# Fitting a minibinder to a Bacillus TIGR01741 family protein

A surface that mixes carboxylates with hydrocarbon poses a chemical problem. Covering its nonpolar side chains releases water favorably, but covering the acids beside them takes away hydration that a partner must somehow replace. The site considered here, on a TIGR01741 family protein from Bacillus, is such a surface, formed mostly by helices and loops.

The target sequence, which may be one domain of the protein: METKKMEIIYQEIGTKIDEIIPGEWNEIYLYAELSEDSTEAYFFFTSPKKDGFVYSNNIPKVYGVDEGIYDDLLFELYDALEKLREEFKKNEQELWTNLTLILHDSGKFKIEYDYTDVLSPEHNPTEREIIWKYKYLGITPDNENDKIRLANYLKNIEGK

The starting design, a helical minibinder of 74 residues: MSSRELFLAILSGKSLYSQEQIEKFIYDVLKENRDLVLADPDLAPYLLMKRGIPYKIIYQNREYVAKVIEKLRQ

Computed backbone of the complex, before any changes:
Amino acid sequence: METKKMEIIYQEIGTKIDEIIPGEWNEIYLYAELSEDSTEAYFFFTSPKKDGFVYSNNIPKVYGVDEGIYDDLLFELYDALEKLREEFKKNEQELWTNLTLILHDSGKFKIEYDYTDVLSPEHNPTEREIIWKYKYLGITPDNENDKIRLANYLKNIEGK
Amino acid sequence: MSSRELFLAILSGKSLYSQEQIEKFIYDVLKENRDLVLADPDLAPYLLMKRGIPYKIIYQNREYVAKVIEKLRQ
């Protein structure tokens, strides 16, 4: 269910992502993972002036942005994401644990929610990131250990 | 949600101020904090953000910020 308030919060999230990116962008892929006690988010974007995806945490290095400023902006994005989760809670909706937001410079956008218990002891955050990057960005990992993790994941979903 | 609504919302944020208004505000803030900015030019973005300018706008005007700081040294 979407409310008028949820639409305002989506707008806030999009605005914050745009504000964090110093230059121009074409496509943005955001992953966010939230619980009662924590928020983690990162995004990848394309730009007409750069080849491939730019990882959000590389913005300070790529654009010469102070890391403290980047952290402040990132925390503002966290606040907007927390508002979204809180709005779901206030409306007695099932609480997602993570989401993927895709935004195009055309104005097209998509949000996919996921309800997996990412905090369970059996969950591997490194594996989640590897799988997410493969699924949404088509990126395979560079190091051999992570390649093995991805290969095992793909084999497991095929073996069913 | 409509992708057009989200796109329009992002674009509307970009049209709030003219370039002339942005430059005047930057100049006024840096002049108001002249001694601090001359002692540590890296504080200029923080001072501007504290006054309400989104960082993307400050970044886009970073050459002007540098020109103002140099002018204030005179």
């Amino acid at each position: 269910m979407e409310t008028k308030k949820m639409e305002i919060i989506y707008q806030e999230i999009g605005t914050k992502i745009d504000e964090i990116i110093p230059g121009e962008w074409n496509e943005i892929y955001l992953y966010a993972e939230l619980s009662e006690d924590s928020t983690e988010a990162y995004f990848f974007f394309t730009s007409p002036k750069k080849d491939g995806f730019v990882y959000s945490n590389n913005i300070p290095k790529v654009y010469g942005v102070d890391e403290g400023i980047y952290d402040d902006l990132l925390f503002e994005l966290y606040d907007a994401l927390e508002k979204l989760r809180e709005e779901f809670k206030k409306n007695e909706q099932e609480l997602w644990t993570n989401l993927t937001l895709i935004l195009h410079d055309s104005g097209k956008f998509k949000i996919e929610y996921d309800y997996t218990d990412v905090l369970s002891p059996e969950h591997n955050p490194t594996e989640r990131e590897i799988i997410w990057k493969y699924k949404y960005l088509g990126i395979t990992p560079d190091n051999e250990n992570d390649k093995i993790r991805l290969a095992n994941y793909l084999k497991n979903i095929e073996g069913k | 949600m409509s992708s057009r609504e989200l796109f329009l919302a992002i674009l509307s944020g970009k049209s709030l101020y003219s370039q002339e208004q942005i430059e005047k505000f930057i100049y006024d803030v840096l002049k108001e904090n002249r001694d601090l900015v001359l002692a540590d030019p890296d504080l200029a973005p923080y001072l501007l953000m504290k006054r309400g300018i989104p960082y993307k706008i400050i970044y886009q005007n970073r050459e002007y910020v540098a020109k103002v700081i140099e002018k204030l040294r005179q």

All structures and binding effects described here are computed, not measured.

At the start, the binder's first helix lies against target Gln11, Gly14 and Asp18, and its third meets target Asp66 and Ile69. Its fourth helix and the preceding loop cover target Asp18, Glu19 and Pro22, along with a nonpolar patch around Val65. Each mutant is made from, and compared with, the best sequence so far, called the working design. Substitutions always refer to the binder.

## Tyr46Phe + Tyr55Arg

Binder Tyr46, in helix 3, hydrogen-bonds to target Asp66 and rests on Ile69. Binder Tyr55, in helix 4, covers target Val65, Ile69 and Leu73. Replacing both is expected to hurt binding, and the starting design stays.

No reliable bound arrangement emerges. Removing a hydroxyl and placing a charge on a nonpolar patch could each be costly, but this mutant cannot separate them.

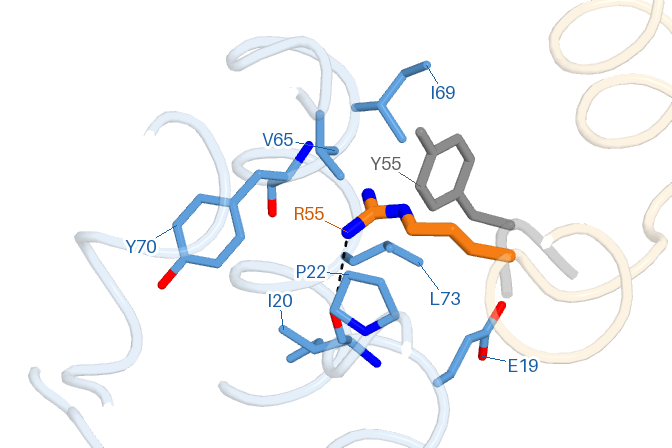
Tyr55Arg, with the old side chain in gray, the new one in orange and target residues, including Val65, Ile69 and Leu73, in blue. These views use one predicted model apiece and draw its polar contacts as dashes; the description keeps to bonds found in a majority of the models.

## Met1Leu + Ser3Gln

At the binder's amino terminus, Met1 grazes target Glu7, and Ser3 grazes target Phe109. The pair is expected to leave binding about the same and is not kept.

Binder Leu1 finds no lasting partner, and Gln3 only brushes target Phe109, so little changes locally. Farther away, binder Tyr59 loses its hydrogen bond to the backbone of target Tyr63, at no evident net cost.

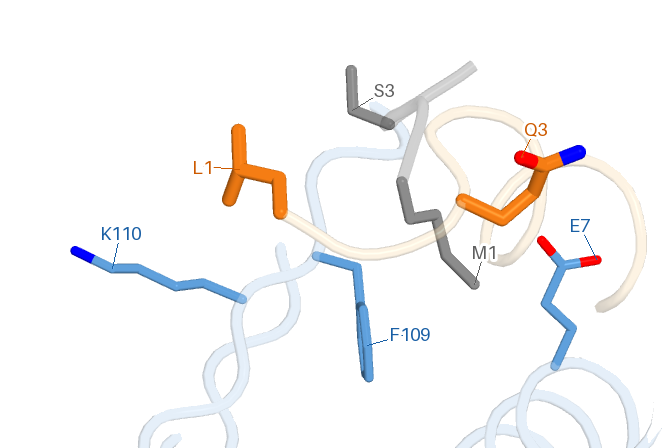
Met1Leu + Ser3Gln near target Glu7, Phe109 and Lys110, with the old binder laid onto the new pose.

## Pro54Tyr

Binder Pro54 sits in the loop before helix 4, against target Glu19. Tyrosine here is expected to help, and it enters the working design.

The new side chain lies across target Thr15, Asp18 and Glu19, and the residue hydrogen-bonds to Asp18 and to the backbone of Thr15 and Glu19. Binder Tyr55 gains a backbone hydrogen bond to target Glu19, and binder Met49 reaches target Leu73, although binder Lys56 loses its bond to the backbone of target Ile21. Tyrosine probably suits this acidic helix because it covers surface while supplying polar partners.

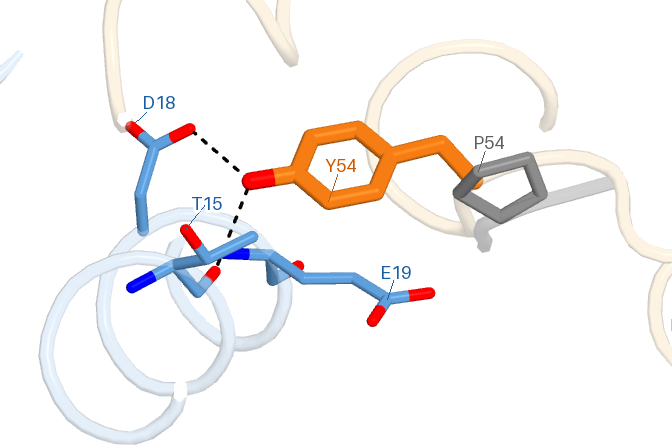
Pro54Tyr beside target Thr15, Asp18 and Glu19.

## Ile10Arg

Binder Ile10, in helix 1, presents hydrocarbon to target Asp18. The change to arginine is expected to help and is carried forward.

Arg10 itself only skims target Thr15 and Asp18. The gains appear elsewhere in the helix: binder Ser3 meets target Ile8 and hydrogen-bonds to Gln11, while binder Leu11 settles against target Asp18. A better-seated helix, perhaps with general attraction to the acidic surface, is a plausible explanation.

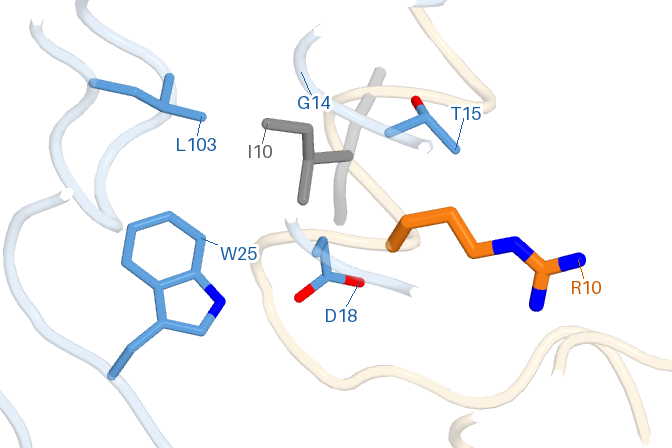
Ile10Arg with target Gly14, Thr15 and Asp18.

## Arg4Ala + Leu11Asn

Binder Arg4 hydrogen-bonds through its backbone to target Gln11, and binder Leu11 nestles among target Asp18, Trp25 and Leu103. This mutant is expected to hurt binding greatly and is discarded.

The binder shifts. Its Ala4 makes no steady contact, its Asn11 only fringes the target, and its Ser3 lets go of target Ile8 and Gln11. A polar amide may be a poor match for the nonpolar groups around position 11, though either substitution could be responsible.

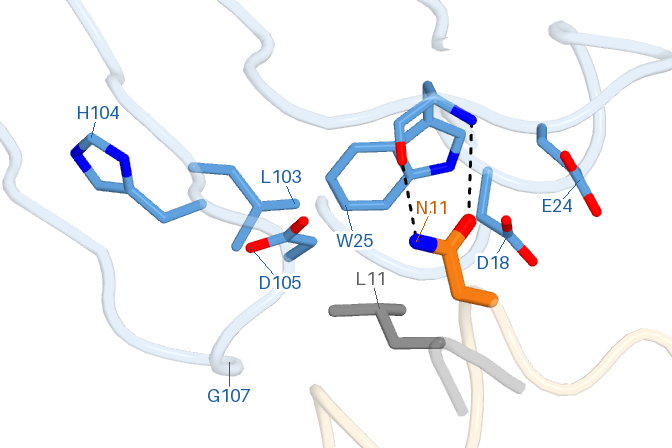
Leu11Asn near target Asp18, Trp25, Leu103 and Asp105.

## Leu11Val

Here binder Leu11 changes alone, putting a shorter, β-branched side chain opposite target Asp18, Trp25 and Leu103. Valine is expected to hurt severely, so the working design keeps leucine.

Val11 has no persistent contact, and binder Ser3 and Arg4 lose their hydrogen bonds to target Gln11. In this background, leucine's reach appears to keep helix 1 seated.

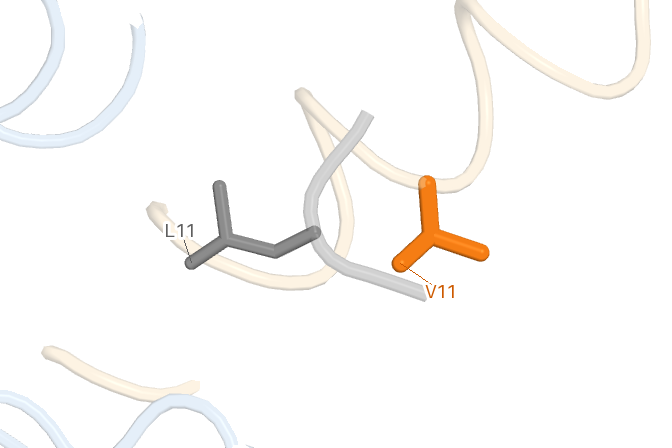
Leu11Val, with the old binder laid onto the new pose.

## Arg10Asn + Tyr59Glu

Binder Arg10 lightly touches target Thr15 and Asp18. Binder Tyr59, in helix 4, fits against target Pro22, Tyr63 and Val65 and hydrogen-bonds to the Tyr63 backbone. Together the substitutions are expected to hurt badly, and neither is retained.

The complex cannot be modelled with confidence. Trading an aromatic ring for a carboxylate on a nonpolar patch is a likely liability, and both changes make the binder more negative opposite an acidic target.

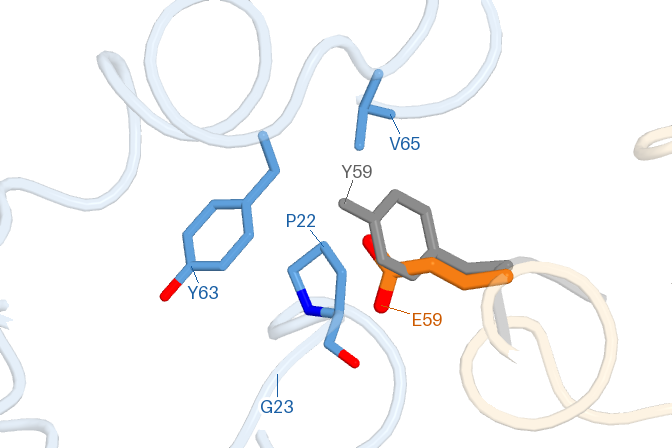
Tyr59Glu near target Pro22, Tyr63 and Val65, with the mutant laid onto the earlier design's pose.

## Leu11Val + Tyr46Arg

Binder Leu11 contacts target Asp18, Trp25 and Leu103. Binder Tyr46 lies over target Gly68 and Ile69, hydrogen-bonding to Asp66 and the Ile69 backbone. The combination is expected to help, and both substitutions join the working design.

Arg46 forms salt bridges with target Asp66 and Asp72 while staying against Ile69, and Val11 now reaches target Trp25. Because valine alone was predicted to be harmful in the same background, Arg46 accounts for the reversal, probably by matching its charged tip to the acids and its aliphatic stem to the isoleucine. Whether valine is preferable to leucine once Arg46 is present remains untested.

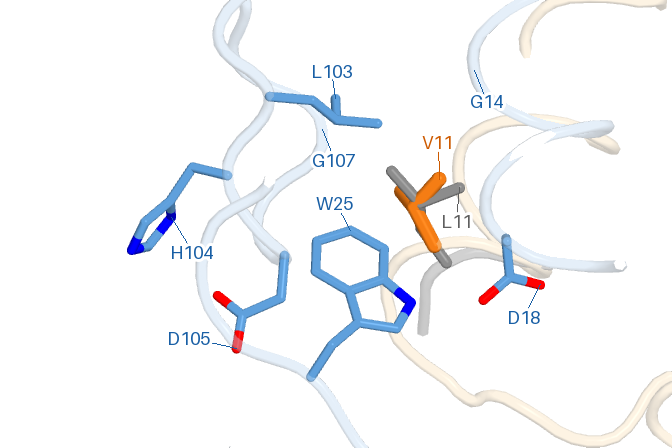
Leu11Val with target Asp18, Trp25 and Leu103.

## Ser3Glu

Near the start of helix 1, binder Ser3 touches target Ile8 and hydrogen-bonds to Gln11. Glutamate is expected to hurt, and serine stays.

Glu3 makes only glancing contact with target Gln11. Binder Arg4 loses its backbone bond to that residue, and binder Arg10 parts from target Thr15. A longer, charged side chain seems unable to reproduce serine's close approach. The earlier tolerance of glutamine dates from before serine had these contacts.

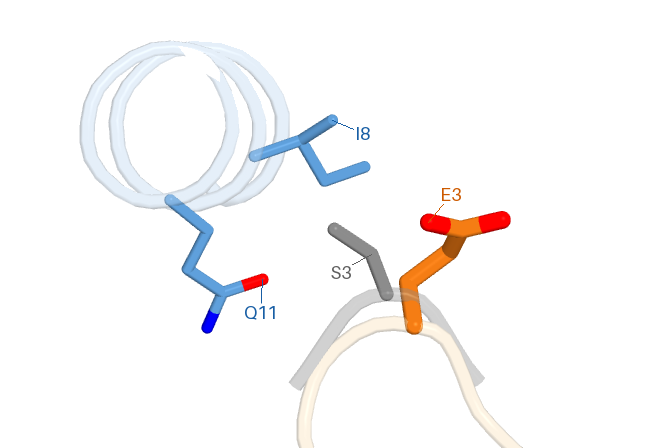
Ser3Glu beside target Ile8 and Gln11.

## Phe25Glu + Ile57Thr

Neither binder Phe25, in helix 2, nor Ile57, in helix 4, has a steady contact with the target. Making both polar is expected to help, and the mutant becomes the working design.

The new residues make no steady contact either, so the interface does not explain the gain. An effect on the binder's own conformation is possible, but it cannot be assigned to either substitution.

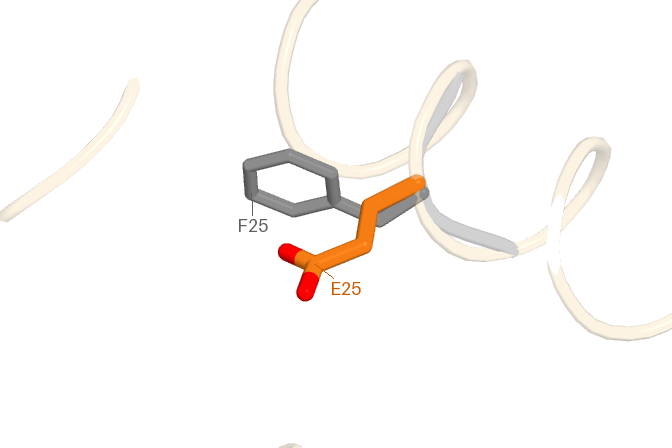
Phe25Glu on the binder, with no target residue close enough to be drawn.

## Val11Ala

Binder Val11 leans on target Trp25. Trimming it to a methyl group is expected to hurt substantially, and valine is kept.

Ala11 still touches target Trp25 and also reaches Leu103. Binder Arg4 and Phe7 gain contact with target Phe109, but the hydrogen bonds from binder Ser3 and Arg4 to target Gln11 disappear. The smaller side chain may let the helix settle differently, at the expense of its amino-terminal anchor. New contacts need not mean stronger predicted binding.

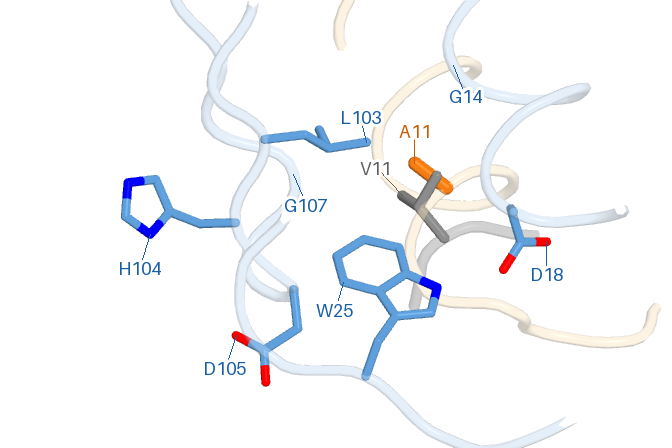
Val11Ala with target Trp25, Leu103 and neighboring residues.

## Tyr54Arg + Ile58Val

Binder Tyr54 covers and hydrogen-bonds to target Thr15, Asp18 and Glu19, whereas binder Ile58, in helix 4, has no regular target partner. This pair is expected to hurt and is set aside.

Arg54 forms a salt bridge with target Asp18 and keeps the bond to the Thr15 backbone, but not the one to the Glu19 backbone. Binder Val58 stays clear of the target, and binder Pro45 leaves target Ile69. The lost ring is the more obvious suspect, although the pair does not isolate it.

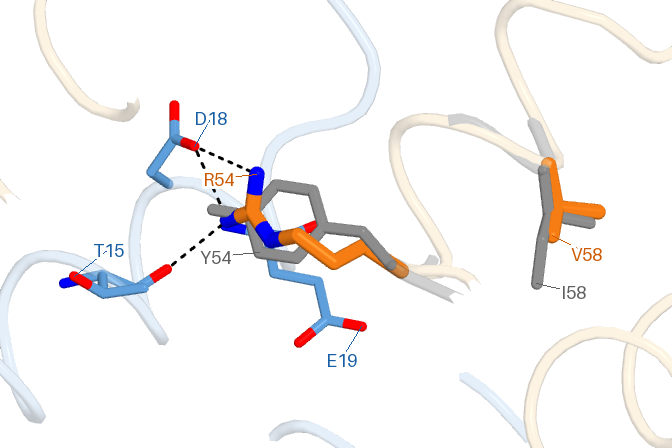
Tyr54Arg + Ile58Val with target Thr15, Asp18 and Glu19.

## Tyr54Phe

This substitution removes only the hydroxyl from the binder ring that spans target Thr15, Asp18 and Glu19. It is expected to hurt greatly, and tyrosine remains.

Phe54 still rests on target Thr15 and Glu19, but makes no hydrogen bonds to the target and no longer touches Asp18. Binder Ser3 and Arg10 also lose packing contacts. The hydroxyl therefore appears central to tyrosine's contribution, presumably by compensating polar groups that the ring screens from water.

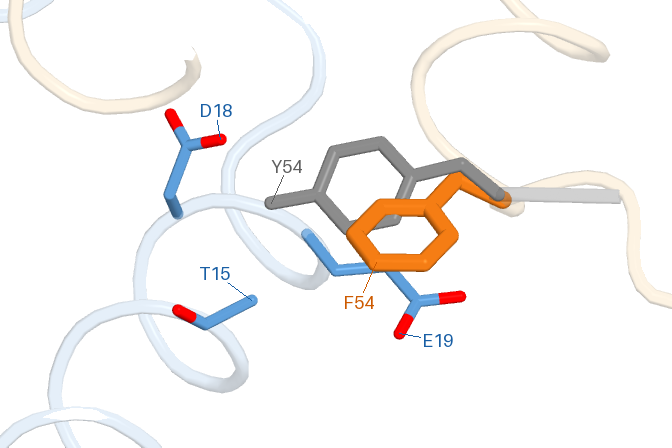
Tyr54Phe beside target Thr15, Asp18 and Glu19.

## Tyr54Arg

Arginine now replaces binder Tyr54 opposite target Thr15, Asp18 and Glu19, with binder Ile58 intact. The change is expected to hurt, though less than phenylalanine, and is not adopted.

Arg54 again pairs with target Asp18, bonds to the Thr15 backbone and touches Glu19. Binder Lys56 gains hydrogen bonds to the backbone of target Asp18 and Ile21. The predicted penalty thus arises without Ile58Val. Arginine seems to replace part of tyrosine's polar bonding but less of its broad coverage.

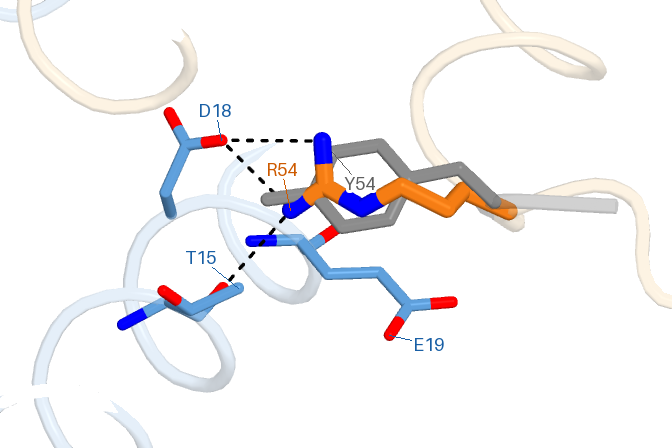
Tyr54Arg near target Thr15, Asp18 and Glu19.

## Phe7Val + Arg10Gly

Binder Phe7 lies among target Gln11, Gly14, Leu103 and Gly107, and binder Arg10 rests on target Thr15. Shrinking both is expected to hurt severely, so the working design is unchanged.

The binder moves, leaving its Val7 in marginal contact and its Gly10 without a steady partner. Binder Leu6 finds target Tyr10 and Phe109, but the hydrogen bonds to target Gln11 are lost. Valine probably cannot fill the space over the target's glycines, and glycine may destabilize the binder's helix. Their separate effects are unknown.

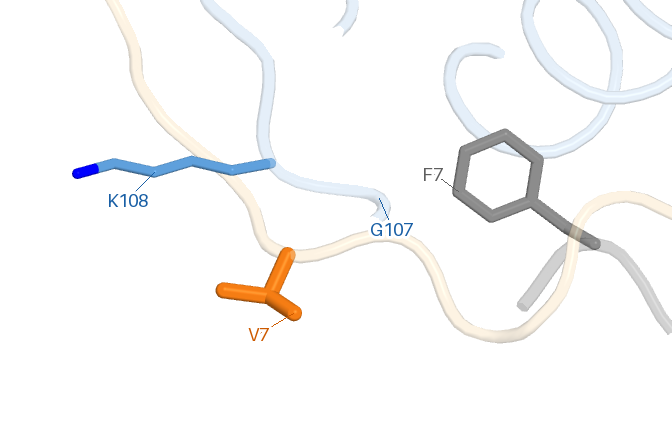
Phe7Val near target Gly107 and Lys108, with the old binder laid onto the new pose.

## Tyr54Leu

An aliphatic side chain takes the place of binder Tyr54, which bonds to target Thr15, Asp18 and Glu19. Leucine is expected to hurt by a wide margin and is not kept.

Leu54 touches only target Glu19. Helix 3 loosens too: binder Pro45 and Met49 lose target Ile69 and Leu73, respectively, and binder Arg46 loses its salt bridge to target Asp66. As with phenylalanine, a purely nonpolar side chain seems ill suited to this acidic stretch.

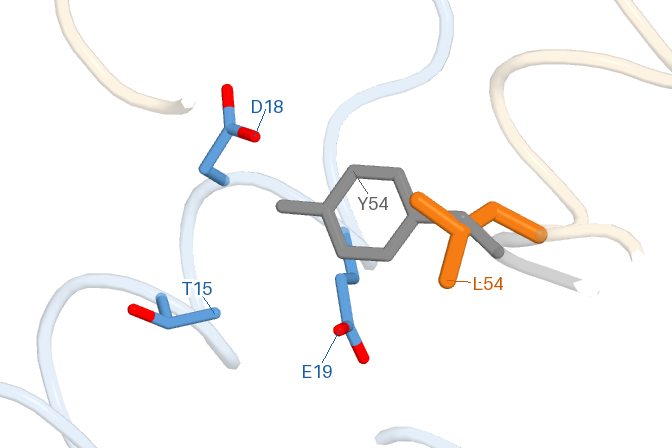
Tyr54Leu with target Thr15, Asp18 and Glu19.

## The resulting design

The best design overall carries Ile10Arg + Leu11Val + Phe25Glu + Tyr46Arg + Pro54Tyr + Ile57Thr. It is expected to bind far better than the starting design, and its interface is modelled with confidence.

Its sequence: MSSRELFLARVSGKSLYSQEQIEKEIYDVLKENRDLVLADPDLAPRLLMKRGIYYKTIYQNREYVAKVIEKLRQ

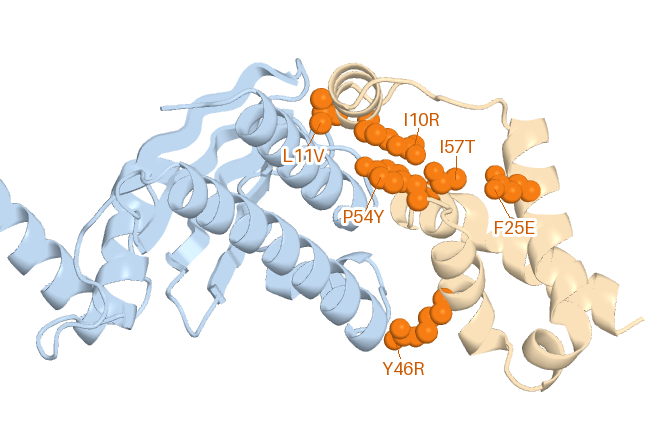
The whole final complex, with the target in pale blue, the binder in pale orange and side chains that differ from the start as orange spheres.

## What this target wants from a binder

The predictions favor side chains that combine surface coverage with polar bonding. The clearest case is tyrosine at binder position 54, facing target Thr15, Asp18 and Glu19. Arginine is poorer there, and phenylalanine and leucine much poorer. Arginine is favored at binder position 46, between target Asp66 and Asp72, and at position 10, near target Thr15. Binder Lys56, never varied, supplies a salt bridge to target Asp18.

The modelled interface also rests on aromatic rings at binder positions 7, 55 and 59, although these were replaced only alongside other changes. Helix 1 fares best with serine at position 3 and a branched hydrophobic residue at 11, where valine succeeds only in the company of Arg46. Polar residues at 25 and 57 are favored as a pair, for unexplained reasons.

The predictions argue against glutamate at binder position 3 and alanine at 11 and, less certainly, against charges at 55 and 59 or small residues at 7 and 10. They also counsel checking the whole interface after each substitution, since many unfavorable mutants lose the hydrogen bonds that tie helix 1 to target Gln11.